Designing a nanobody against a plasmid maintenance system killer protein

The target is the plasmid maintenance system killer protein of Terriglobus roseus: MTWARLAINCAAAEQVNLSLTRVALHATVEGVIGSFRHAGLEKFFKSGSKAGIQPAHASRLELQLGVLNAAEGPEDMAVPGWKLHALQGKLRGHYAVSVNGNWRMVFAFDGTDAILVDYSDYH

The starting nanobody, numbered sequentially along its chain, is: QVQLQESGGGLVQAGGSLRLSCVASGRISSSSLMVWFRQAPGKERKFVAAIDRGRTSYAESVKGRFTISRDNAKNTVHLQMNSLKPEDTAVYYCHSRDSDTKEYYWGKGTQVTVSS

Predicted starting complex, target first:
């Protein structure tokens, strides 16, 4: 799922040639999560496989990833009950939302793109 | 308190189409994130689609069939649902967070039923 190629194929193509990228940027652009730290979470996002996550978290993670994929900054993740907060120390510049119990989804932004998306137990 | 109102649900045969609308009862910034969720009876709430200005996100199960769009002049978000399947049967909810006021808004839902 390459955002640039997906965005091009959905453009309202008033330019009939290779200017579809320009058209897509003026109409709508499908969101892109730029990178993951957690391989199981990445597999879940891209394929729906629950093998690398706790299955009980799947619905919450799907919801949070869906919103994150459209988000243009961390404040878009400030959904009631998600407890969005900035992280400190080694993870300065990262943010977390609560998945369930002590589990959180962690992410940063490079411009408007979410990056380094992770999923870990707070312990 | 400002509320979101969904409309456009109903009963449709598989392969059919519906267009849902989500209208805010008050003002919502044109830069606010708007999200559609759905929930079938006895099931967990699932993500459907989101739009933030011009950036969109779709659940894999609806890509190519559903299109989210925004009409800022009418303070309305639409969900065009094509090629509907029985598995799309659910109550559809819209949700928003106003980027200026930081307030949250949600709707009471609209039922979509897709018969085989």
């Amino acid at each position: 799922m390459t955002w640039a190629r997906l965005a091009i194929n959905c453009a309202a193509a008033e330019q009939v040639n290779l200017s579809l990228t320009r058209v897509a940027l003026h109409a709508t652009v499908e969101g892109v999560i730029g990178s993951f730290r957690h391989a199981g979470l990445e597999k879940f996002f891209k394929s729906g496989s629950k093998a690398g996550i706790q299955p009980a978290h799947a619905s919450r993670l799907e919801l949070q990833l869906g919103v994150l994929n459209a988000a243009e900054g961390p404040e878009d993740m400030a959904v009631p009950g998600w407890k969005l907060h900035a992280l400190q120390g080694k993870l300065r510049g990262h943010y977390a939302v609560s998945v369930n119990g002590n589990w959180r989804m962690v992410f940063a932004f490079d411009g408007t793109d979410a990056i380094l998306v992770d999923y870990s137990d707070y312990h | 308190q400002v509320q979101l109102q969904e409309s456009g649900g109903g009963l449709v045969q598989a392969g059919g189409s519906l267009r849902l609308s989500c209208v805010a009862s008050g003002r919502i910034s044109s830069s606010s994130l708007m999200v559609w969720f759905r929930q079938a009876p006895g099931k967990e709430r699932k993500f459907v689609a989101a739009i933030d200005r011009g950036r969109t996100s779709y659940a894999e199960s609806v890509k190519g069939r559903f299109t989210i769009s925004r009409d800022n002049a009418k303070n309305t978000v639409h969900l065009q649902m094509n090629s509907l399947k029985p598995e799309d049967t659910a109550v559809y909810y819209c949700h928003s967070r106003d980027s200026d006021t930081k307030e949250y808004y949600w709707g009471k839902g609209t039922q979509v039923t897709v018969s085989s």

All structures and binding outcomes here are computed predictions rather than measurements.

1. When introduced into the starting binder, our first reference, S57T/Y104L is predicted to impair binding severely. In the reference, CDR2 residue S57 hydrogen-bonds to target N69 and the G66 backbone, while CDR3 residue Y104 lies against target A78, V79 and P80. The variant has no reliable docked structure, and either replacement could be responsible.

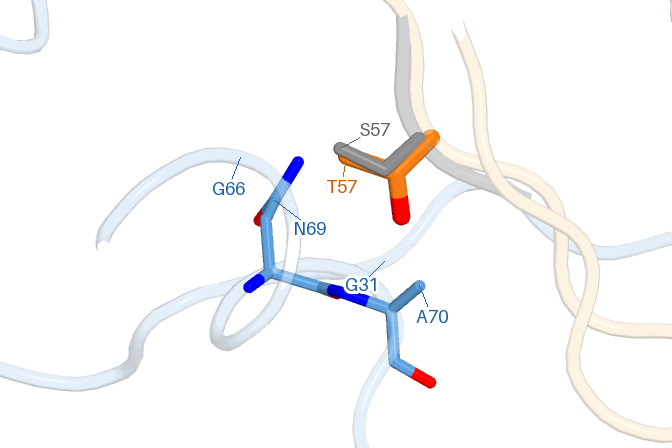
S57T on the reference pose near target G66, N69 and A70, with the old side chain gray, the new one orange and target residues blue. In every panel, a dashed line is a polar contact in that particular model; the text goes by what most predictions agree on, which may be fewer bonds.

2. The A50S/Y104I change seems to hurt modelled binding badly. Binder A50, in CDR2, only grazes target A70, whereas binder Y104 supplies packing and a hydrogen bond to the target A78 backbone. No dependable complex emerges. Losing the aromatic ring may explain both results so far, but neither isolates it.

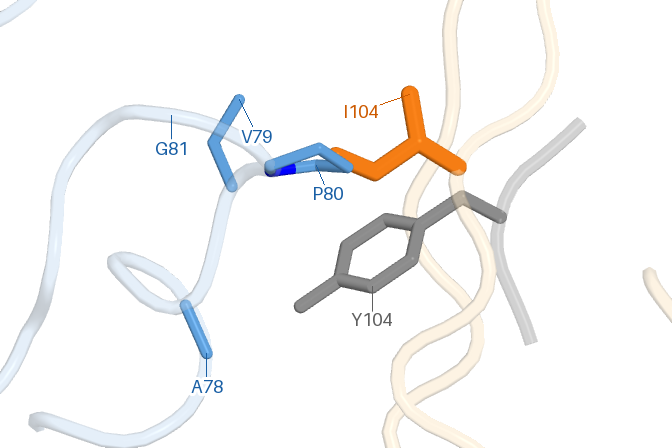
Y104I on the reference pose, beside target A78, V79 and P80.

3. R55K appears to have essentially no effect on predicted binding. At this CDR2 position, lysine keeps the salt bridge to target D113 and the hydrogen bonds to the target A71 and T112 backbones, but gives up arginine's other T112 contacts. The shared positive charge probably does the main work. The reference keeps arginine.

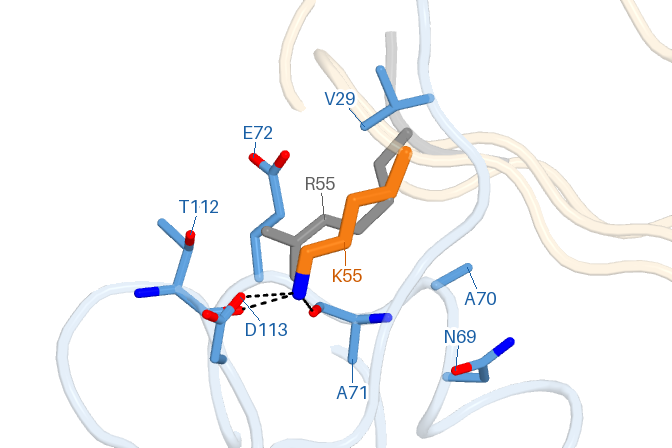
R55K beside target A71, T112 and D113.

4. D52Y is flagged for a possible large loss of computed affinity. Binder D52, in CDR2, sits close to the like charges of target E72 and D76. Tyrosine removes that repulsion, yet the binder can no longer be placed reliably, perhaps because the ring needs too much room.

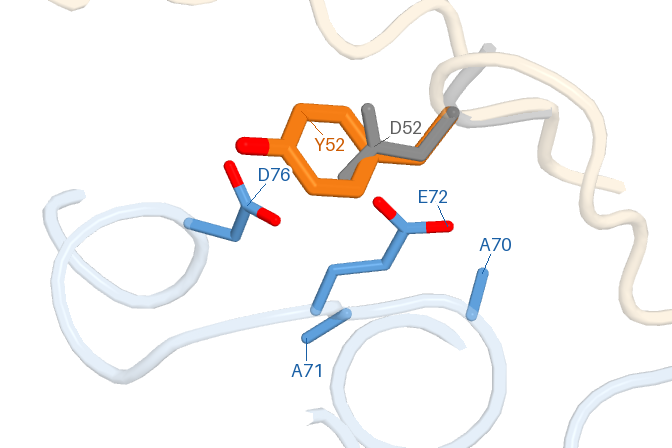
D52Y on the reference pose, near target E72 and D76.

5. R97E, applied to this binder, is expected to yield a much looser complex. CDR3 residue R97 only brushes target E75 and A78, so lost contacts hardly explain why the docking becomes uncertain. A new negative charge near target E75 may be repelled.

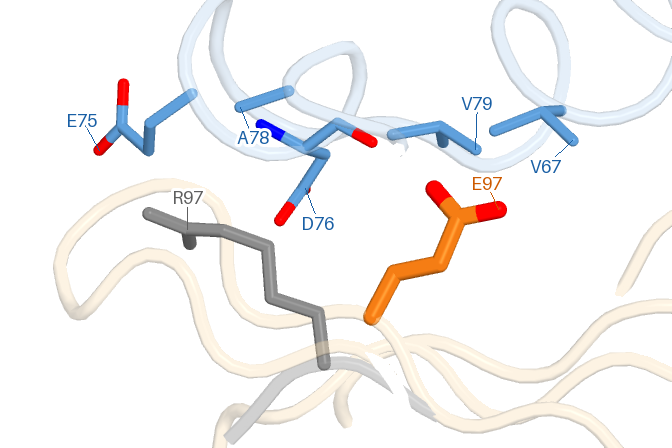
R97E on the reference pose, near target E75, D76 and A78.

6. When introduced into this binder, Y104W improves predicted binding. Tryptophan retains the hydrogen bond to the target A78 backbone and the packing against target A78, V79 and P80; its larger ring may cover this nonpolar patch better. Elsewhere, binder K102 gains a salt bridge to target E75, and binder D52 a hydrogen bond to the target E72 backbone. This variant becomes the reference.

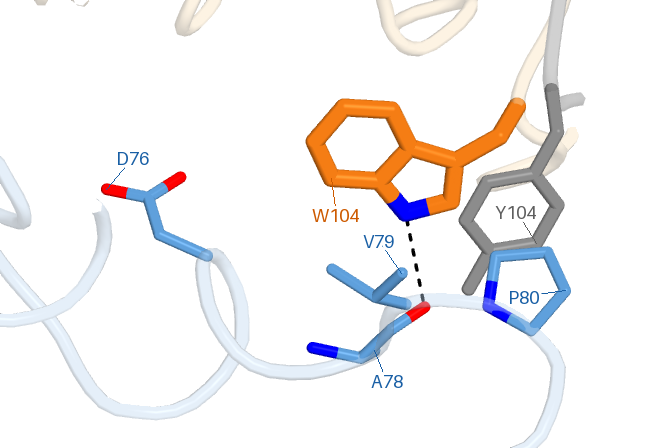
Y104W beside target A78, V79 and P80.

7. The V35Y/D52S change seems to help modelled binding greatly. In CDR1, V35 reaches only target V67, while Y35 also reaches L63 on the same helix. Binder S52 removes the charge conflict, trading a bond to the target E72 backbone for hydrogen bonds to that residue's side chain and the target A70 backbone. Both replacements make chemical sense, but their contributions cannot be separated. Both enter the reference.

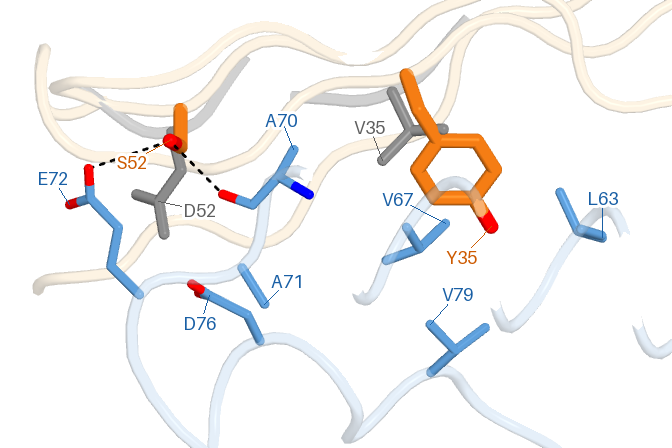
V35Y/D52S with target L63, V67, A70, E72 and D76.

8. W104Y appears to leave predicted binding about the same. Tyrosine still rests on target V79 and P80 but loses its contacts with target A78, which binder R97 now packs against. Tryptophan's earlier advantage therefore seems to depend on the surrounding sequence. The reference keeps W104.

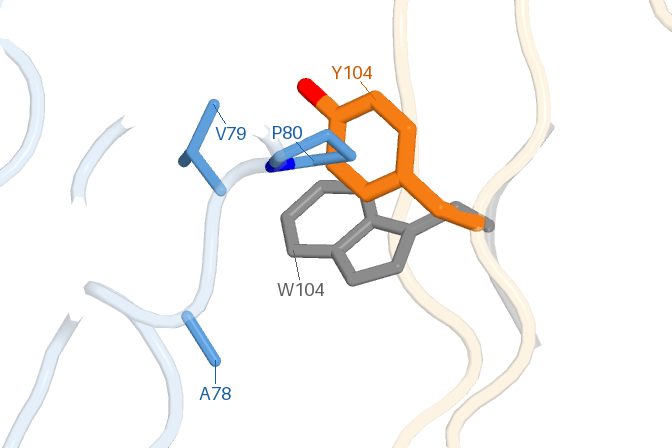
W104Y beside target A78, V79 and P80.

9. For S57G, the prediction flags a possible steep drop in affinity. Glycine lacks the serine side chain that sits among target G66, N69 and A70, and no credible binding mode remains. The lost hydroxyl, extra backbone flexibility or both may be responsible.

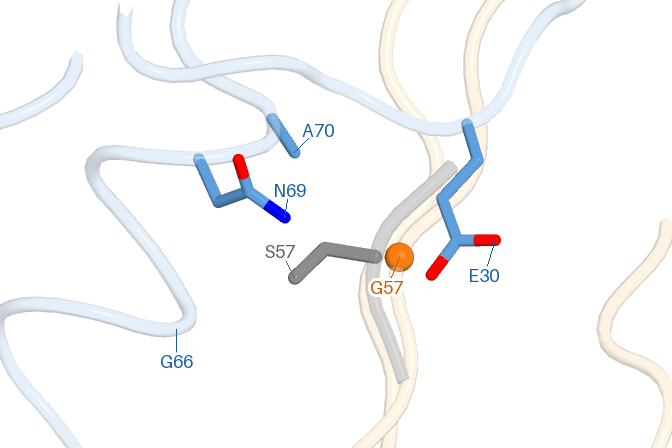
S57G on the reference pose, near target G66, N69 and A70.

10. R55S, applied to the reference, yields what is predicted to be a far looser binder, with no trustworthy placement. Serine is presumably too short to follow arginine past target G31 and A70 to T112, and it has no charge to pair with target D113.

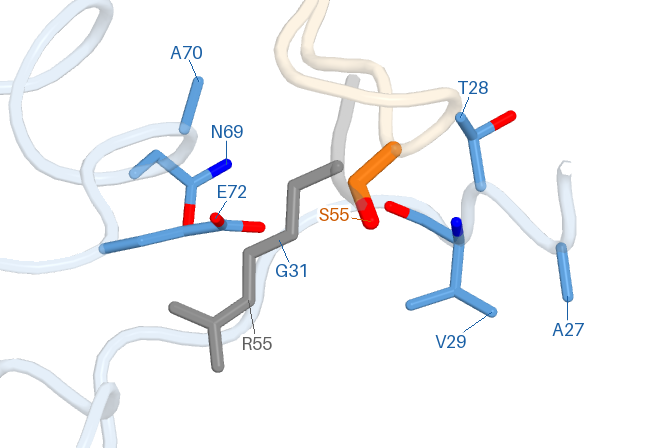
R55S on the reference pose, near target G31, A70 and E72.

11. When introduced into this binder, S57Y sharply impairs computed binding, leaving the docking unresolved. Tyrosine has a hydroxyl too, but carries it on a bulky ring that probably cannot fit where serine meets target G66 and N69. Together with S57G, this suggests a need for a small polar side chain.

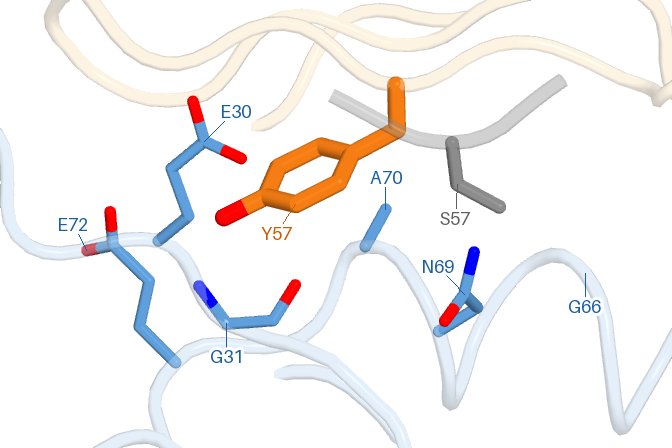
S57Y near target G66, N69 and A70.

12. The R55K change, made on the current reference, seems to help predicted binding. Lysine again keeps the salt bridge to target D113 and the backbone hydrogen bonds, losing the bond to the target T112 side chain. This time it retains packing against target T112 and adds target E72, while binder F47 gains target V67, as it did in variant 3. A replacement that is neutral in one background can thus be useful in another. K55 enters the reference.

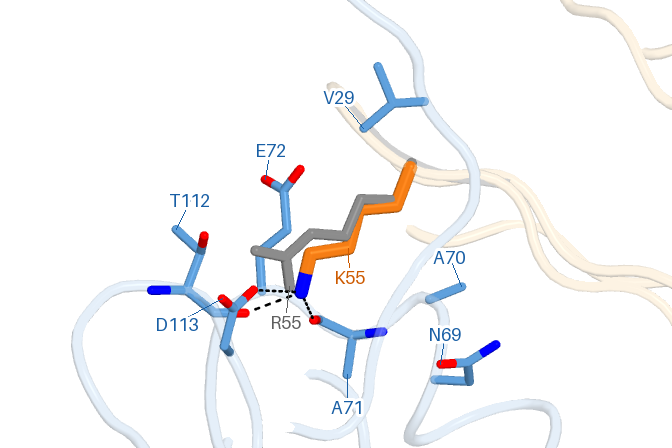
R55K beside target E72, T112 and D113.

13. Y35F appears to impair modelled binding severely. Phenylalanine keeps target V67 but loses L63, which binder F37 picks up. Binder E44 loses its packing against target S59, and binder F47 against target E62 and V67. The tyrosine hydroxyl may help seat the binder along this helix, although no hydrogen bond to the target explains its importance.

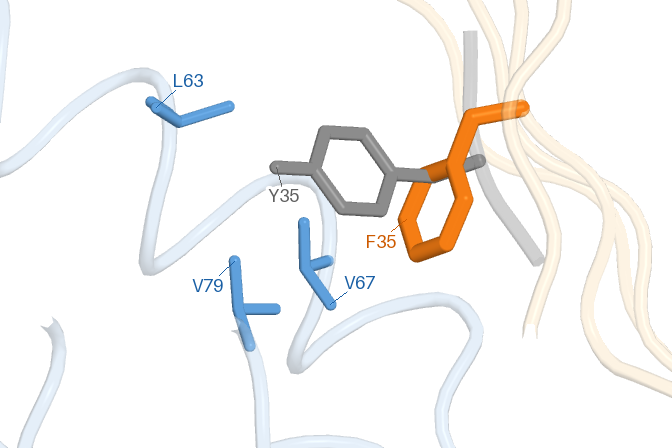
Y35F beside target L63, V67 and V79.

14. K55E/S57G is flagged for a possible major loss of predicted affinity. Glutamate puts a negative charge where lysine pairs with target D113, and no convincing complex results. Repulsion is plausible, but S57G was already very damaging alone, so the cost of the charge reversal is unknown.

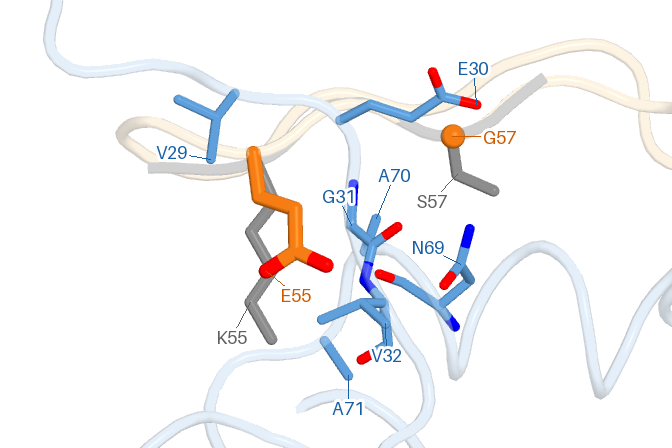
K55E/S57G on the reference pose, near target G31, N69, A70 and A71.

15. G54Y/T56R yields a binder predicted to be roughly equivalent to the reference. Both CDR2 positions keep their backbone-to-backbone hydrogen bonds with the target loop containing V29 and G31. Binder Y54 adds packing against target E72, while binder R56 hydrogen-bonds to target T28 and lies against T28 and V29. Added contacts need not bring a gain, and neither replacement is kept.

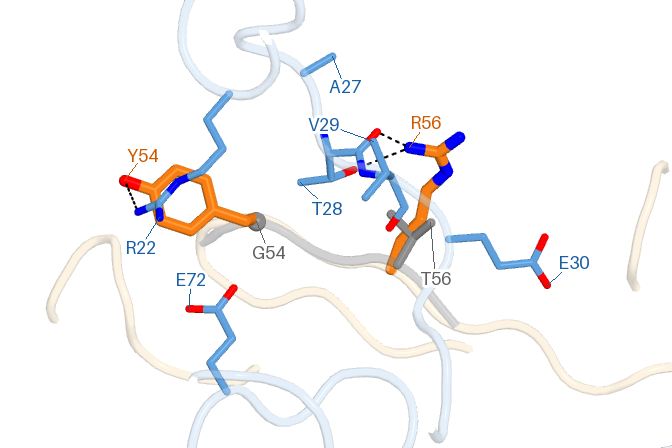
G54Y/T56R with target T28, V29 and E72.

16. When introduced into this binder, K55R/W104H impairs predicted binding. Arginine regains its hydrogen bond to the target T112 side chain, but binder F47 loses target V67. Histidine keeps the bond to the target A78 backbone but no longer packs against that residue. The smaller ring may contribute, although undoing the favorable R55K could suffice.

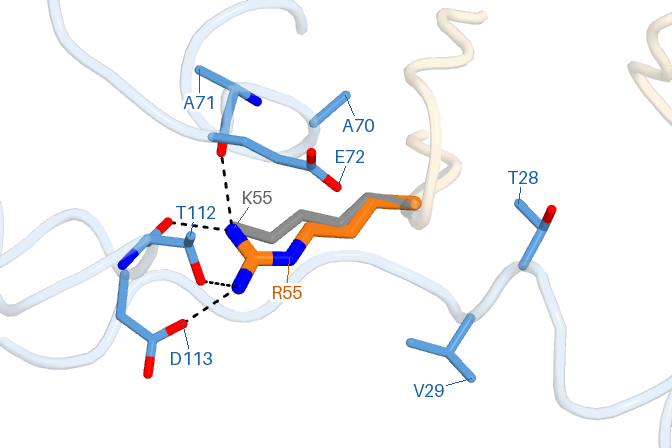
K55R beside target E72, T112 and D113.

17. The S52I change seems to hurt computed binding heavily, and the binder's position becomes uncertain. Isoleucine has no hydroxyl to reproduce serine's hydrogen bonding with target A70 and E72. As with D52Y, a larger, more hydrophobic side chain probably suits this polar spot poorly.

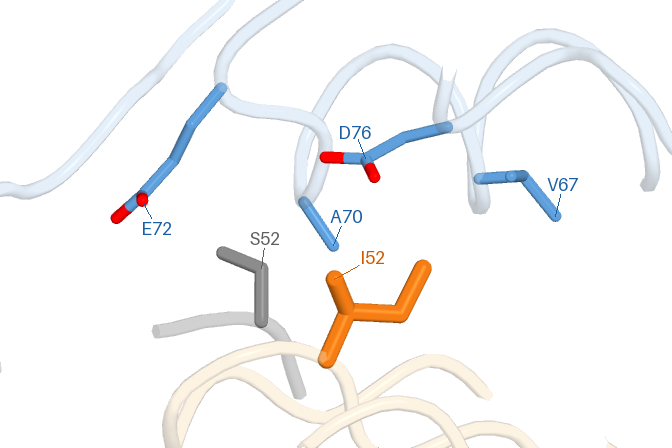
S52I near target A70, E72 and D76.

18. T56K/R97D appears to impair predicted binding greatly. Binder K56 keeps its backbone bonds and adds packing against target T28 and V29, while binder position 97 shifts from skimming target E75 to skimming V79. Farther away, binder Y35 loses target L63 and binder F47 loses target E62. Since R97E was damaging alone and R56 was tolerated in variant 15, the acid is the likelier cause, though it is not isolated here.

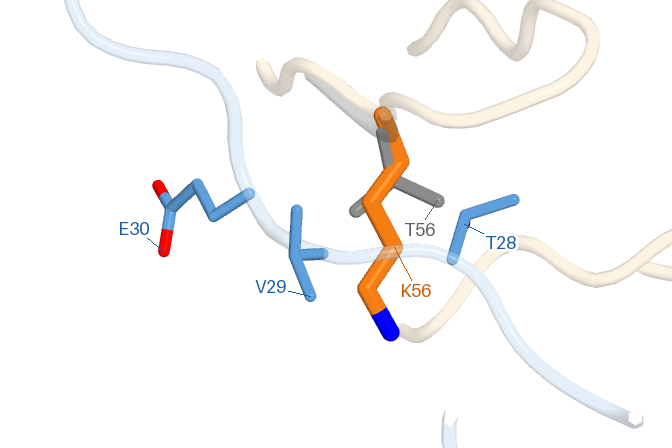
T56K beside target T28, V29 and E30.

The best design overall is variant 12, which carries V35Y/D52S/R55K/Y104W. It has a confidently modelled interface and is predicted to bind far better than the starting nanobody.

Its sequence is: QVQLQESGGGLVQAGGSLRLSCVASGRISSSSLMYWFRQAPGKERKFVAAISRGKTSYAESVKGRFTISRDNAKNTVHLQMNSLKPEDTAVYYCHSRDSDTKEWYWGKGTQVTVSS

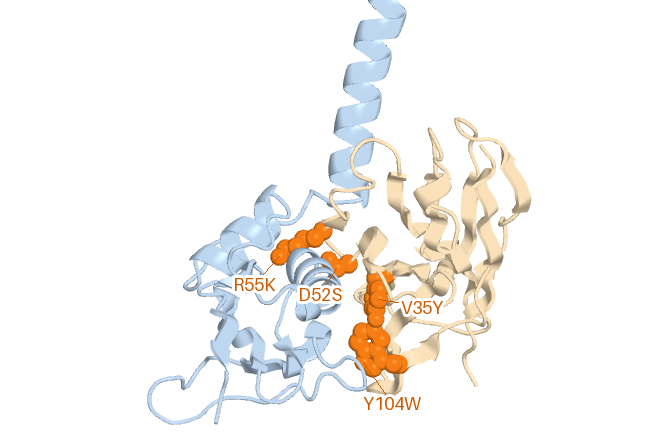
The whole final complex, with the target pale blue, the binder pale orange and the side chains changed by V35Y/D52S/R55K/Y104W as orange spheres.

For this target, the predictions favor an interface centered on the binder's CDR2. Position 55 needs a long, positive side chain to reach target D113, with lysine matching or beating arginine. Binder positions 52 and 57 favor small, polar serines, which hydrogen-bond to target E72 and N69 respectively. Binder positions 54 and 56 hold the target's V29 to G31 loop through their backbones and can tolerate larger side chains.

Aromatic residues complete the modelled interface. Binder position 35 favors tyrosine, which joins framework F47 against target L63 and V67. Binder position 104 favors tryptophan or, depending on background, tyrosine over target A78, V79 and P80. The predictions argue against bulk at binder positions 52 and 57, glycine at 57, a short neutral residue at 55, phenylalanine at 35 and negative charge at 97.